The starting design was a 75-residue helical minibinder directed at a bacterial HORMA domain-containing protein from Streptomyces.

Target sequence: MTGRPWHAEWTFISASGVTTGTVDRARYFDIRAAIFEAADKSLRDPAHGETAKRDEPWKLLVGALYSEAMLSADETGTWHYKSPDGWANVTIRFTP

Starting binder sequence: SVSEKEKREIVEIVMKHGLELAKEEGIEVDEKELRYFAKRNLERLVKAIPGNVTEEDLEDMIKQFKTFVRLYYGN

Predicted complex (target, then binder):
Amino acid sequence: MTGRPWHAEWTFISASGVTTGTVDRARYFDIRAAIFEAADKSLRDPAHGETAKRDEPWKLLVGALYSEAMLSADETGTWHYKSPDGWANVTIRFTP
Amino acid sequence: SVSEKEKREIVEIVMKHGLELAKEEGIEVDEKELRYFAKRNLERLVKAIPGNVTEEDLEDMIKQFKTFVRLYYGN
């Protein structure tokens, strides 16, 4: 039986558009990879201008995804990030 | 399980690749901060890996670390 206990959904908003997605995967690695790919694609859009810069809300999201979110989701069942300016909304859920 | 020696070796491998990428792409990094992230990430990931770190796991770690460098430090 193949379990996919890790769920993620995201919305990234920029001047040029909205990137949204959801995934279910067996490993946290695969969830994080999907989110990073979506964020990287959103960031590469030249129309991002000033909102695409490496500001504190962006660094907080990326740092947390890389180092903290798995533990929080594994222990509490869910992890949420919502940026102060509304450009990013990310949810990760672990349901064993 | 992953020994402390193996953990140190993995951190140095991912750091090597991350710093090489930064140099190739002209990305300025804070090496101490970057090493902190590499160590934190490894501590979390070994908890989630049921056995030993495979070569495929290591390749995934390197790829994701490079992506992290681009997203956190790059432009």

Every structure and outcome described here was computed, and none was measured.

The binder's second and third helices lay across a mostly helical face of the target. From the second, Phe37 and Asn41 met target Tyr66, while Arg40 and Arg44 paired with target Glu68. Binder Leu45, Ile49 and Met61 gathered around target Phe29. From the third helix, Asp57 and Asp60 paired with target Arg27, and Gln64 hydrogen-bonded to target Arg32. Further along, binder Phe68, Leu71 and Tyr72 covered a patch around target Val62. All edits were made to the binder, each trial building on the current lead, which was initially this design.

## Trial 1

With F68G/L71I/N75A, the binder was predicted to rank far below the current lead. Binder Phe68 had rested against target Val62 and Tyr66, and binder Leu71 against Phe36, Asp40, Trp58 and Val62, while Asn75 only grazed the target. The variant could not be placed reliably. Removing a ring and moving the neighbouring side chain's branch point may have hollowed out this patch.

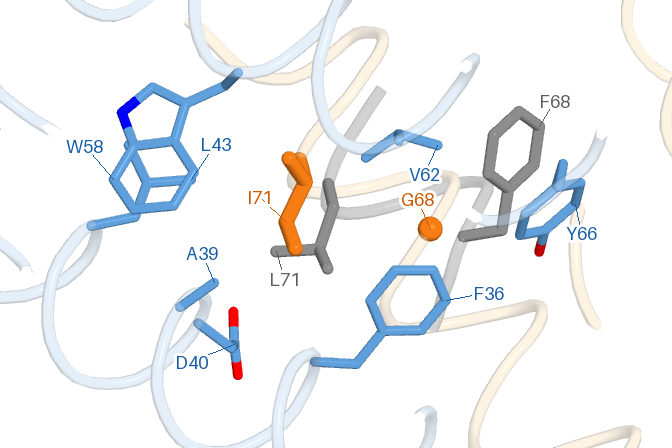
L71I and F68G near target Phe36, Trp58, Val62 and Tyr66, with old side chains gray, new ones orange and target residues blue. Here and below, any dashes link polar atoms that lie close in one sampled model; the text goes by what most predictions agree on, which may be fewer bonds.

## Trial 2

The R40K/N41L/L71K variant's predicted affinity fell sharply, and its pose was uncertain. Binder Arg40 had formed a salt bridge with target Glu68, and Asn41 had hydrogen-bonded to target Arg32 and Tyr66. Lysine at binder position 71 would bring a charge into largely nonpolar surroundings, a plausible cost, though the edits could not be separated.

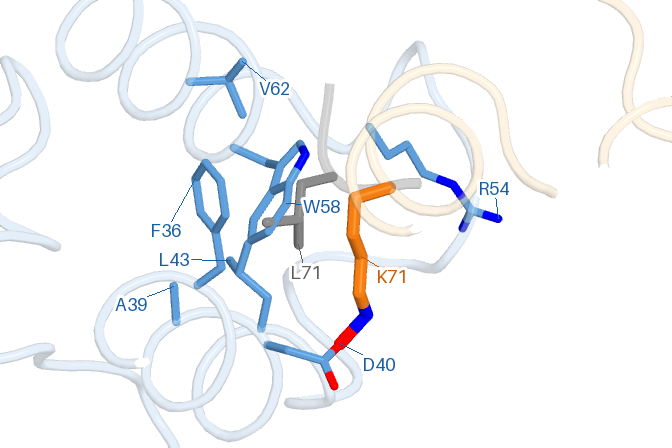
L71K beside target Phe36, Asp40, Trp58 and Val62.

## Trial 3

Here Q64A/F65W/L71I greatly lowered predicted binding, leaving no trustworthy pose. Alanine could not reproduce binder Gln64's hydrogen bonds to target Arg32 and the Phe29 backbone. Tryptophan may also have crowded target Tyr66, which binder Phe65 had touched, and isoleucine may have fitted the leucine's site poorly.

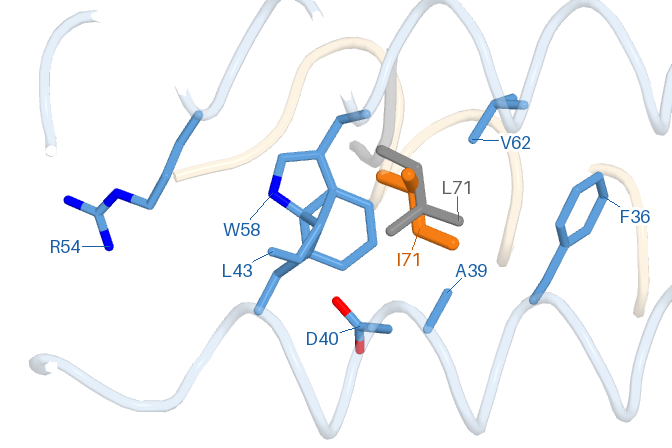
L71I among target Phe36, Trp58 and Val62.

## Trial 4

In a word, the prediction for D57E/L71W/N75M was worse. Binder Trp71 still reached target Phe36, Trp58 and Val62, but lacked the leucine's contact with Asp40 and its backbone hydrogen bond to Arg54. Binder Thr67 lost target Phe36, suggesting that the larger ring was awkward to accommodate. Binder Glu57 did not keep the salt bridge to target Arg27, and Met75 remained peripheral.

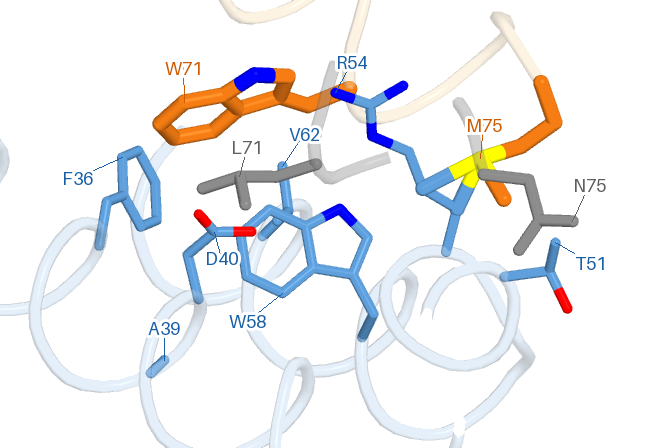
L71W and N75M with target Phe36, Arg54, Trp58 and Val62.

## Trial 5

Under R40Q/F68T/L71Q, the modelled interaction was strongly disfavoured, and no dependable pose emerged. Glutamine removed the charge that had paired binder position 40 with target Glu68. The other edits put polar groups where phenylalanine and leucine had covered target Val62, probably a poor match for that greasy surface.

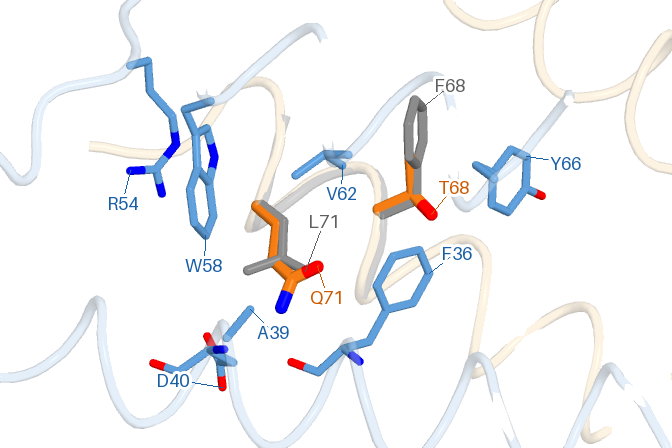
L71Q and F68T, laid onto the earlier design's pose, near target Phe36, Trp58, Val62 and Tyr66.

## Trial 6

L45F/I49V/F68M yielded a binder expected to grip far less firmly than the current lead. Binder Leu45 and Ile49 had both leaned on target Phe29, and Phe68 on Val62 and Tyr66. The new side chains were all hydrophobic, yet the pose was unresolved, which suggested that shape mattered as well as greasiness.

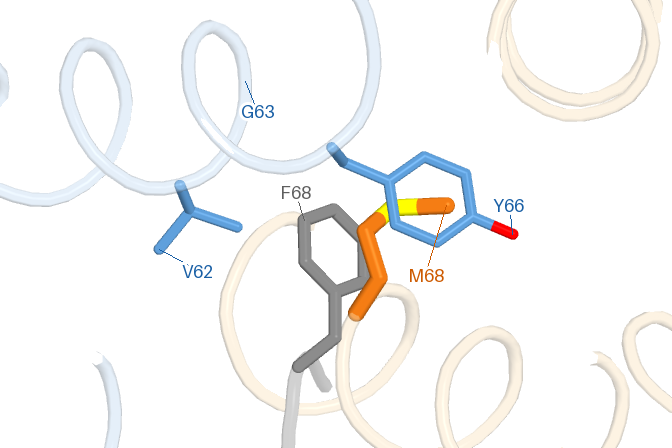
F68M next to target Val62, Gly63 and Tyr66.

## Trial 7

With R40H/N41I/K47A, the binder likely ranked far below the current lead, with no convincing placement. Histidine, shorter and mostly neutral, was unlikely to replace binder Arg40's salt bridge to target Glu68. Isoleucine's early branching may have suited neither the helix nor the space beside target Tyr66. Binder Lys47 had had little contact to lose.

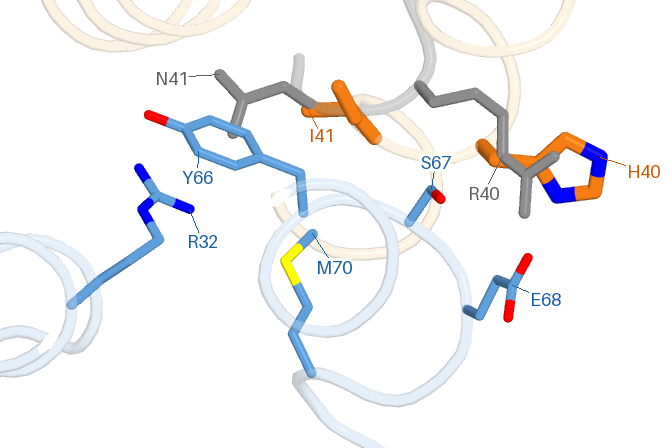
N41I and R40H near target Arg32, Tyr66, Ser67 and Glu68.

## Trial 8

Predicted affinity for R44K/F65L/F68Y dropped steeply, and the complex could not be modelled with confidence. Binder Arg44 had engaged target Glu68, Leu71 and the Ser67 backbone, while both phenylalanines had touched target Tyr66. Losing one ring and adding a hydroxyl to the other may have disturbed that packing, but the cause stayed open.

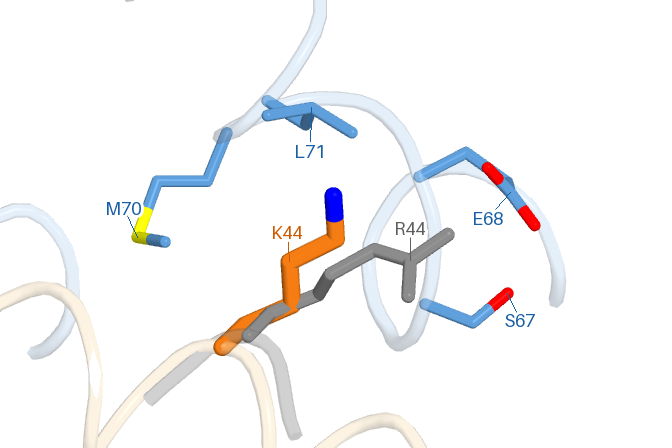
R44K, laid onto the earlier design's pose, beside target Ser67, Glu68 and Leu71.

## Trial 9

Here K47V/Q64D/N75E raised predicted binding. Binder Asp64 exchanged glutamine's hydrogen bonds for a salt bridge with target Arg32 and lay against Phe29. Binder Glu75, where asparagine had only brushed the surface, met target Lys53 and made a backbone hydrogen bond to Arg54, although binder Leu71 lost its own to that residue. Val47 made no lasting contact. Placing acids beside basic target residues plausibly helped, and all three edits were carried into the new lead.

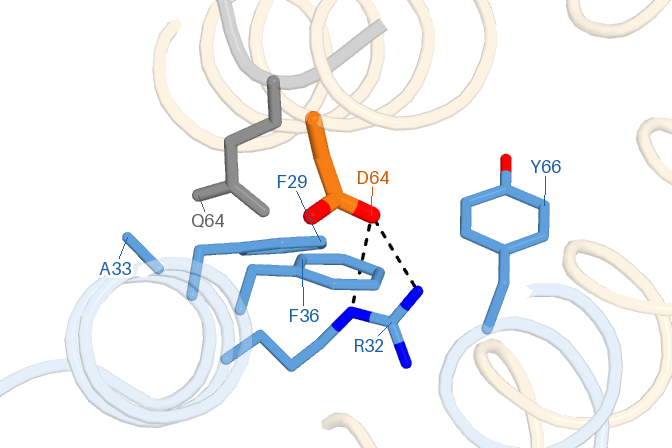
Q64D with target Phe29, Arg32 and Tyr66.

## Trial 10

N41G/D64E/F68M was, by prediction, much worse. Binder Glu64 kept the salt bridge to target Arg32, and Met68 still touched Val62 and Tyr66. Gly41, however, lost asparagine's hydrogen bonds and nearly all contact with target Tyr66. Binder Ala48 gained target Trp6, but Phe37 and Arg44 lost contacts with target Ser67, and binder Leu71 left Val62. Glycine may have opened a gap and loosened the helix.

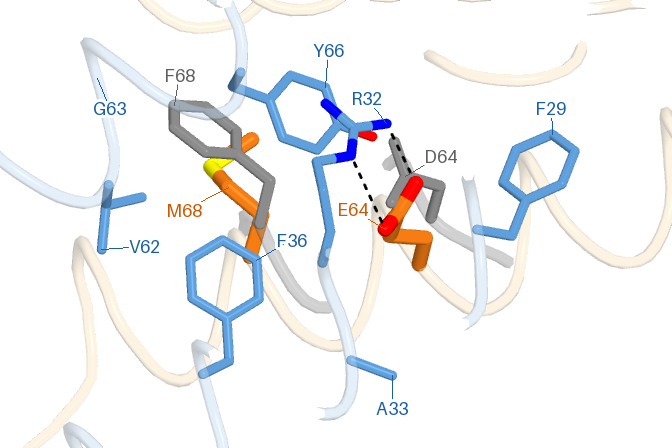
D64E and F68M around target Arg32, Val62 and Tyr66.

## Trial 11

With N41M/R44N/M61F, the computed interaction was strongly favoured. The pose shifted, and binder Asn44 hydrogen-bonded to the backbone of target Ser67, Ala69, Met70 and Leu71, where arginine had bonded to the Ser67 backbone and to Ser72. A short amide can satisfy exposed backbone groups at close range, which may have let the helix settle in. Binder Glu43, Val47 and Ala48 gained contacts with target Leu71, Met70 and Trp6, respectively.

Binder Met41 lay against target Tyr66 without asparagine's hydrogen bonds, so those were evidently dispensable here, and Phe61 kept methionine's contact with target Phe29. Binder Phe37 lost target Tyr66, and Asp57 lost its salt bridge to target Arg27. The three edits became part of the lead together.

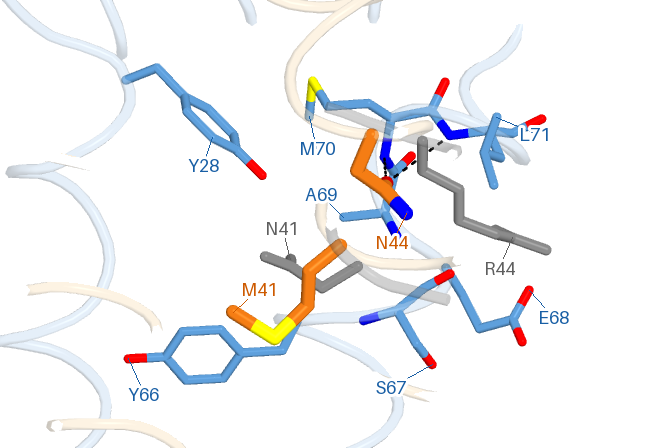
R44N and N41M along target Tyr66, Ser67, Ala69, Met70 and Leu71.

## Trial 12

D57L/D60E/T67I gave a binder predicted to hold the target more firmly than the current lead. Binder Asp57 had been only skimming target Phe29, and leucine made a real contact, plausibly a better match for an aromatic ring. Binder Glu60 preserved the contacts with target Arg27 and Phe29, while Ile67 stayed marginal. Binder Ile49 gained target Tyr28, and Phe61 lost Phe29. This variant became the lead.

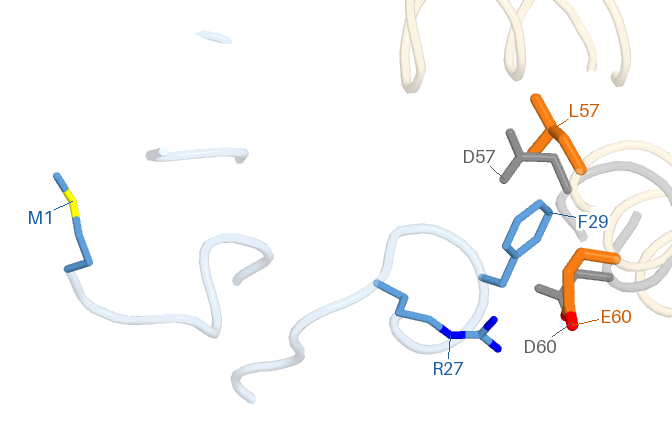
D60E and D57L beside target Arg27 and Phe29.

## Trial 13

With I13E/R40K/E75N, the binder likely ranked alongside the current lead, which was retained. Binder Lys40 still touched target Ser67 but lost arginine's hydrogen bond to its backbone and the salt bridge to Glu68. Binder Asn75 lost the backbone bond to target Arg54, binder Leu71 left Tyr66, and position 13 stayed off the interface. These contacts apparently added little at this stage.

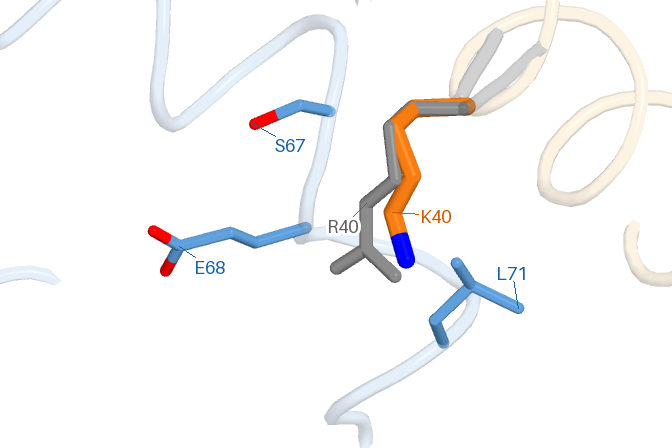
R40K near target Ser67, Glu68 and Leu71.

## Trial 14

The Y36R/F37T/A48Y variant's expected affinity decreased greatly. Binder Ala48 had nestled among target Trp6, Tyr28 and Met70, whereas tyrosine lay against Met70, Leu71 and Asp74, as though too large for that niche. Binder Thr37 gave up most of phenylalanine's cover of target Gly63 and Ser67, and Arg36 found no steady partner. Binder Arg40, Glu43 and Asn44 each lost a contact too.

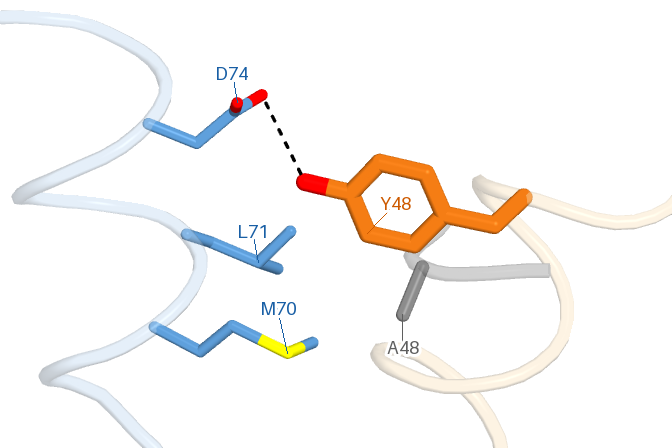
A48Y with target Met70, Leu71 and Asp74, the old binder laid onto the new pose.

## Trial 15

Here F37P/E43S/E75Q cut modelled binding severely, and no credible pose was found. Proline removed the binder ring that had covered target Gly63 and Ser67, and probably distorted the second helix. Binder Glu43 had touched target Leu71, and Glu75 had bonded to Arg54 through the backbone. The proline seemed the likeliest cause, though it was not tested alone.

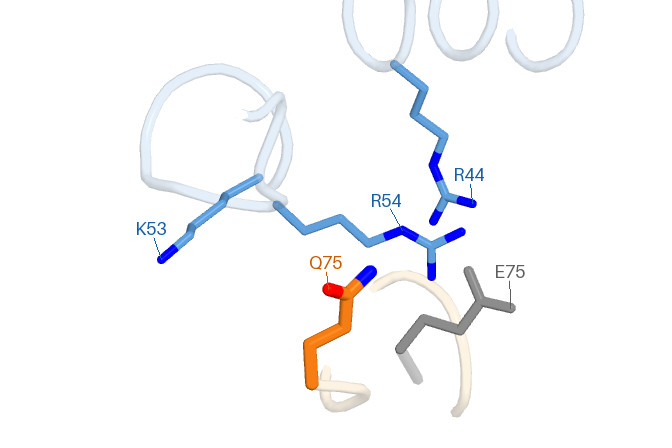
E75Q near target Lys53 and Arg54.

## Trial 16

The predicted effect of V2I/R40K/E75N was neutral, and the lead stayed in place. Binder position 2 lay away from the target. Lys40 again kept only its packing against target Ser67, and Asn75 merely brushed target Lys53 and Arg54. This supported the inference that the lead could spare the Glu68 salt bridge and its terminal glutamate.

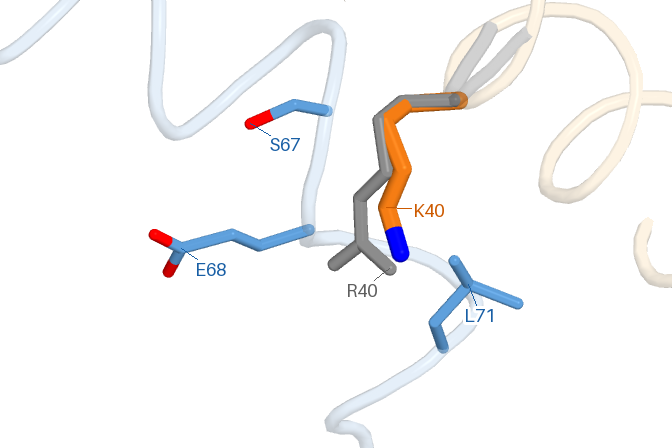
R40K beside target Ser67 and Glu68.

## Trial 17

Under L45M/Y73D/G74D, binding was predicted to be heavily disfavoured, with the pose left in doubt. Binder Leu45 had fitted against target Tyr28 and Phe29, but Tyr73 and Gly74 had made little or no contact. The contacts did not readily explain so large a loss, and the adjacent aspartates may have unsettled the end of the binder's helix.

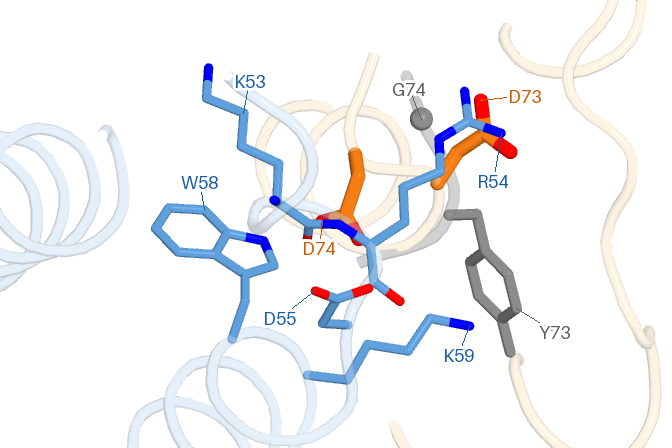
G74D and Y73D, laid onto the earlier design's pose, near target Lys53, Arg54, Asp55 and Lys59.

## Trial 18

N44Q/L45R/L71M produced a binder expected to grip less firmly than the current lead. Binder Gln44, one carbon longer, traded asparagine's backbone hydrogen bonds for a bond to the target Tyr66 backbone. Binder Arg45 kept target Phe29 but lost Tyr28, and Met71 lost target Tyr66. Binder Ala48 parted from target Trp6 and Tyr28, while Val47 moved from Met70 to target Leu71. The longer side chains may have pushed the second helix out of its seat.

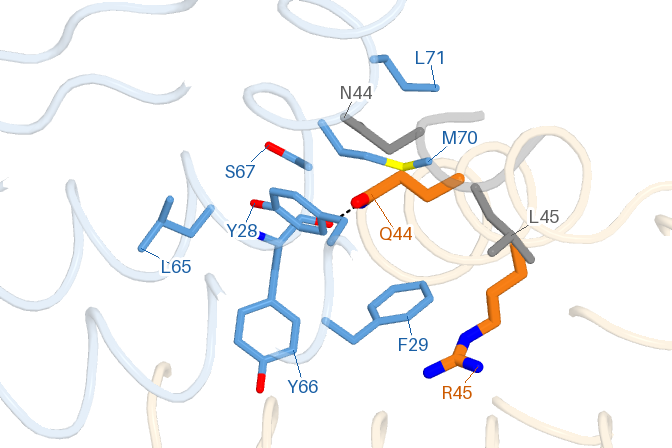
N44Q and L45R near target Tyr28, Phe29, Tyr66 and Met70.

## The final design

The best design was the variant from trial 12, carrying N41M/R44N/K47V/D57L/D60E/M61F/Q64D/T67I/N75E. Its predicted binding ranked far above that of the start, and its interface was modelled with confidence.

Final binder sequence: SVSEKEKREIVEIVMKHGLELAKEEGIEVDEKELRYFAKRMLENLVVAIPGNVTEELLEEFIKDFKIFVRLYYGE

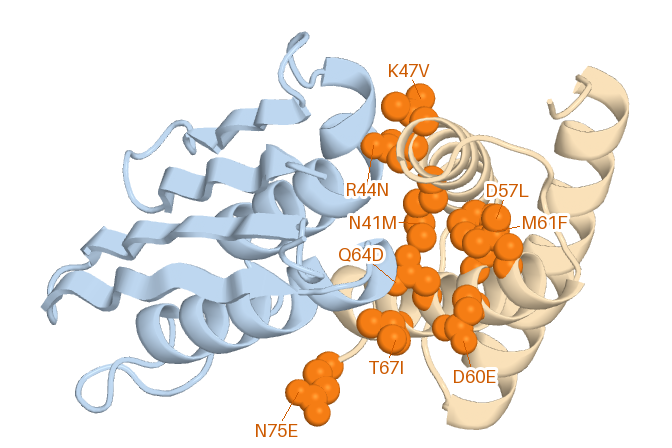
The whole final complex, with the target pale blue, the binder pale orange and side chains that differ from the start as orange spheres.

## What this target wants

Because edits always came in groups, preferences at single positions are inferences. On the binder's second helix, the predictions favour asparagine at 44 to meet the target backbone from Ser67 to Leu71, and a small residue at 48 beside target Trp6, Tyr28 and Met70. They also favour phenylalanine at 37 over target Gly63 and Ser67, and methionine at 41 against target Tyr66.

Target Phe29 appears to suit aliphatic side chains at binder positions 45, 49 and 57, with acids at 60 and 64 to pair with target Arg27 and Arg32. Around target Val62, the favoured designs kept binder Phe68, Leu71 and Tyr72. Every variant that replaced Phe68 or Leu71 was predicted to bind less well.

The predictions argue against bulk at binder position 48, longer side chains at 44, charge at 45 or 71, and glycine or proline within the contacting helices. They were tolerant of lysine at 40 and asparagine at 75 in the final design, suggesting that close fit at the centre matters more than those polar contacts at the rim.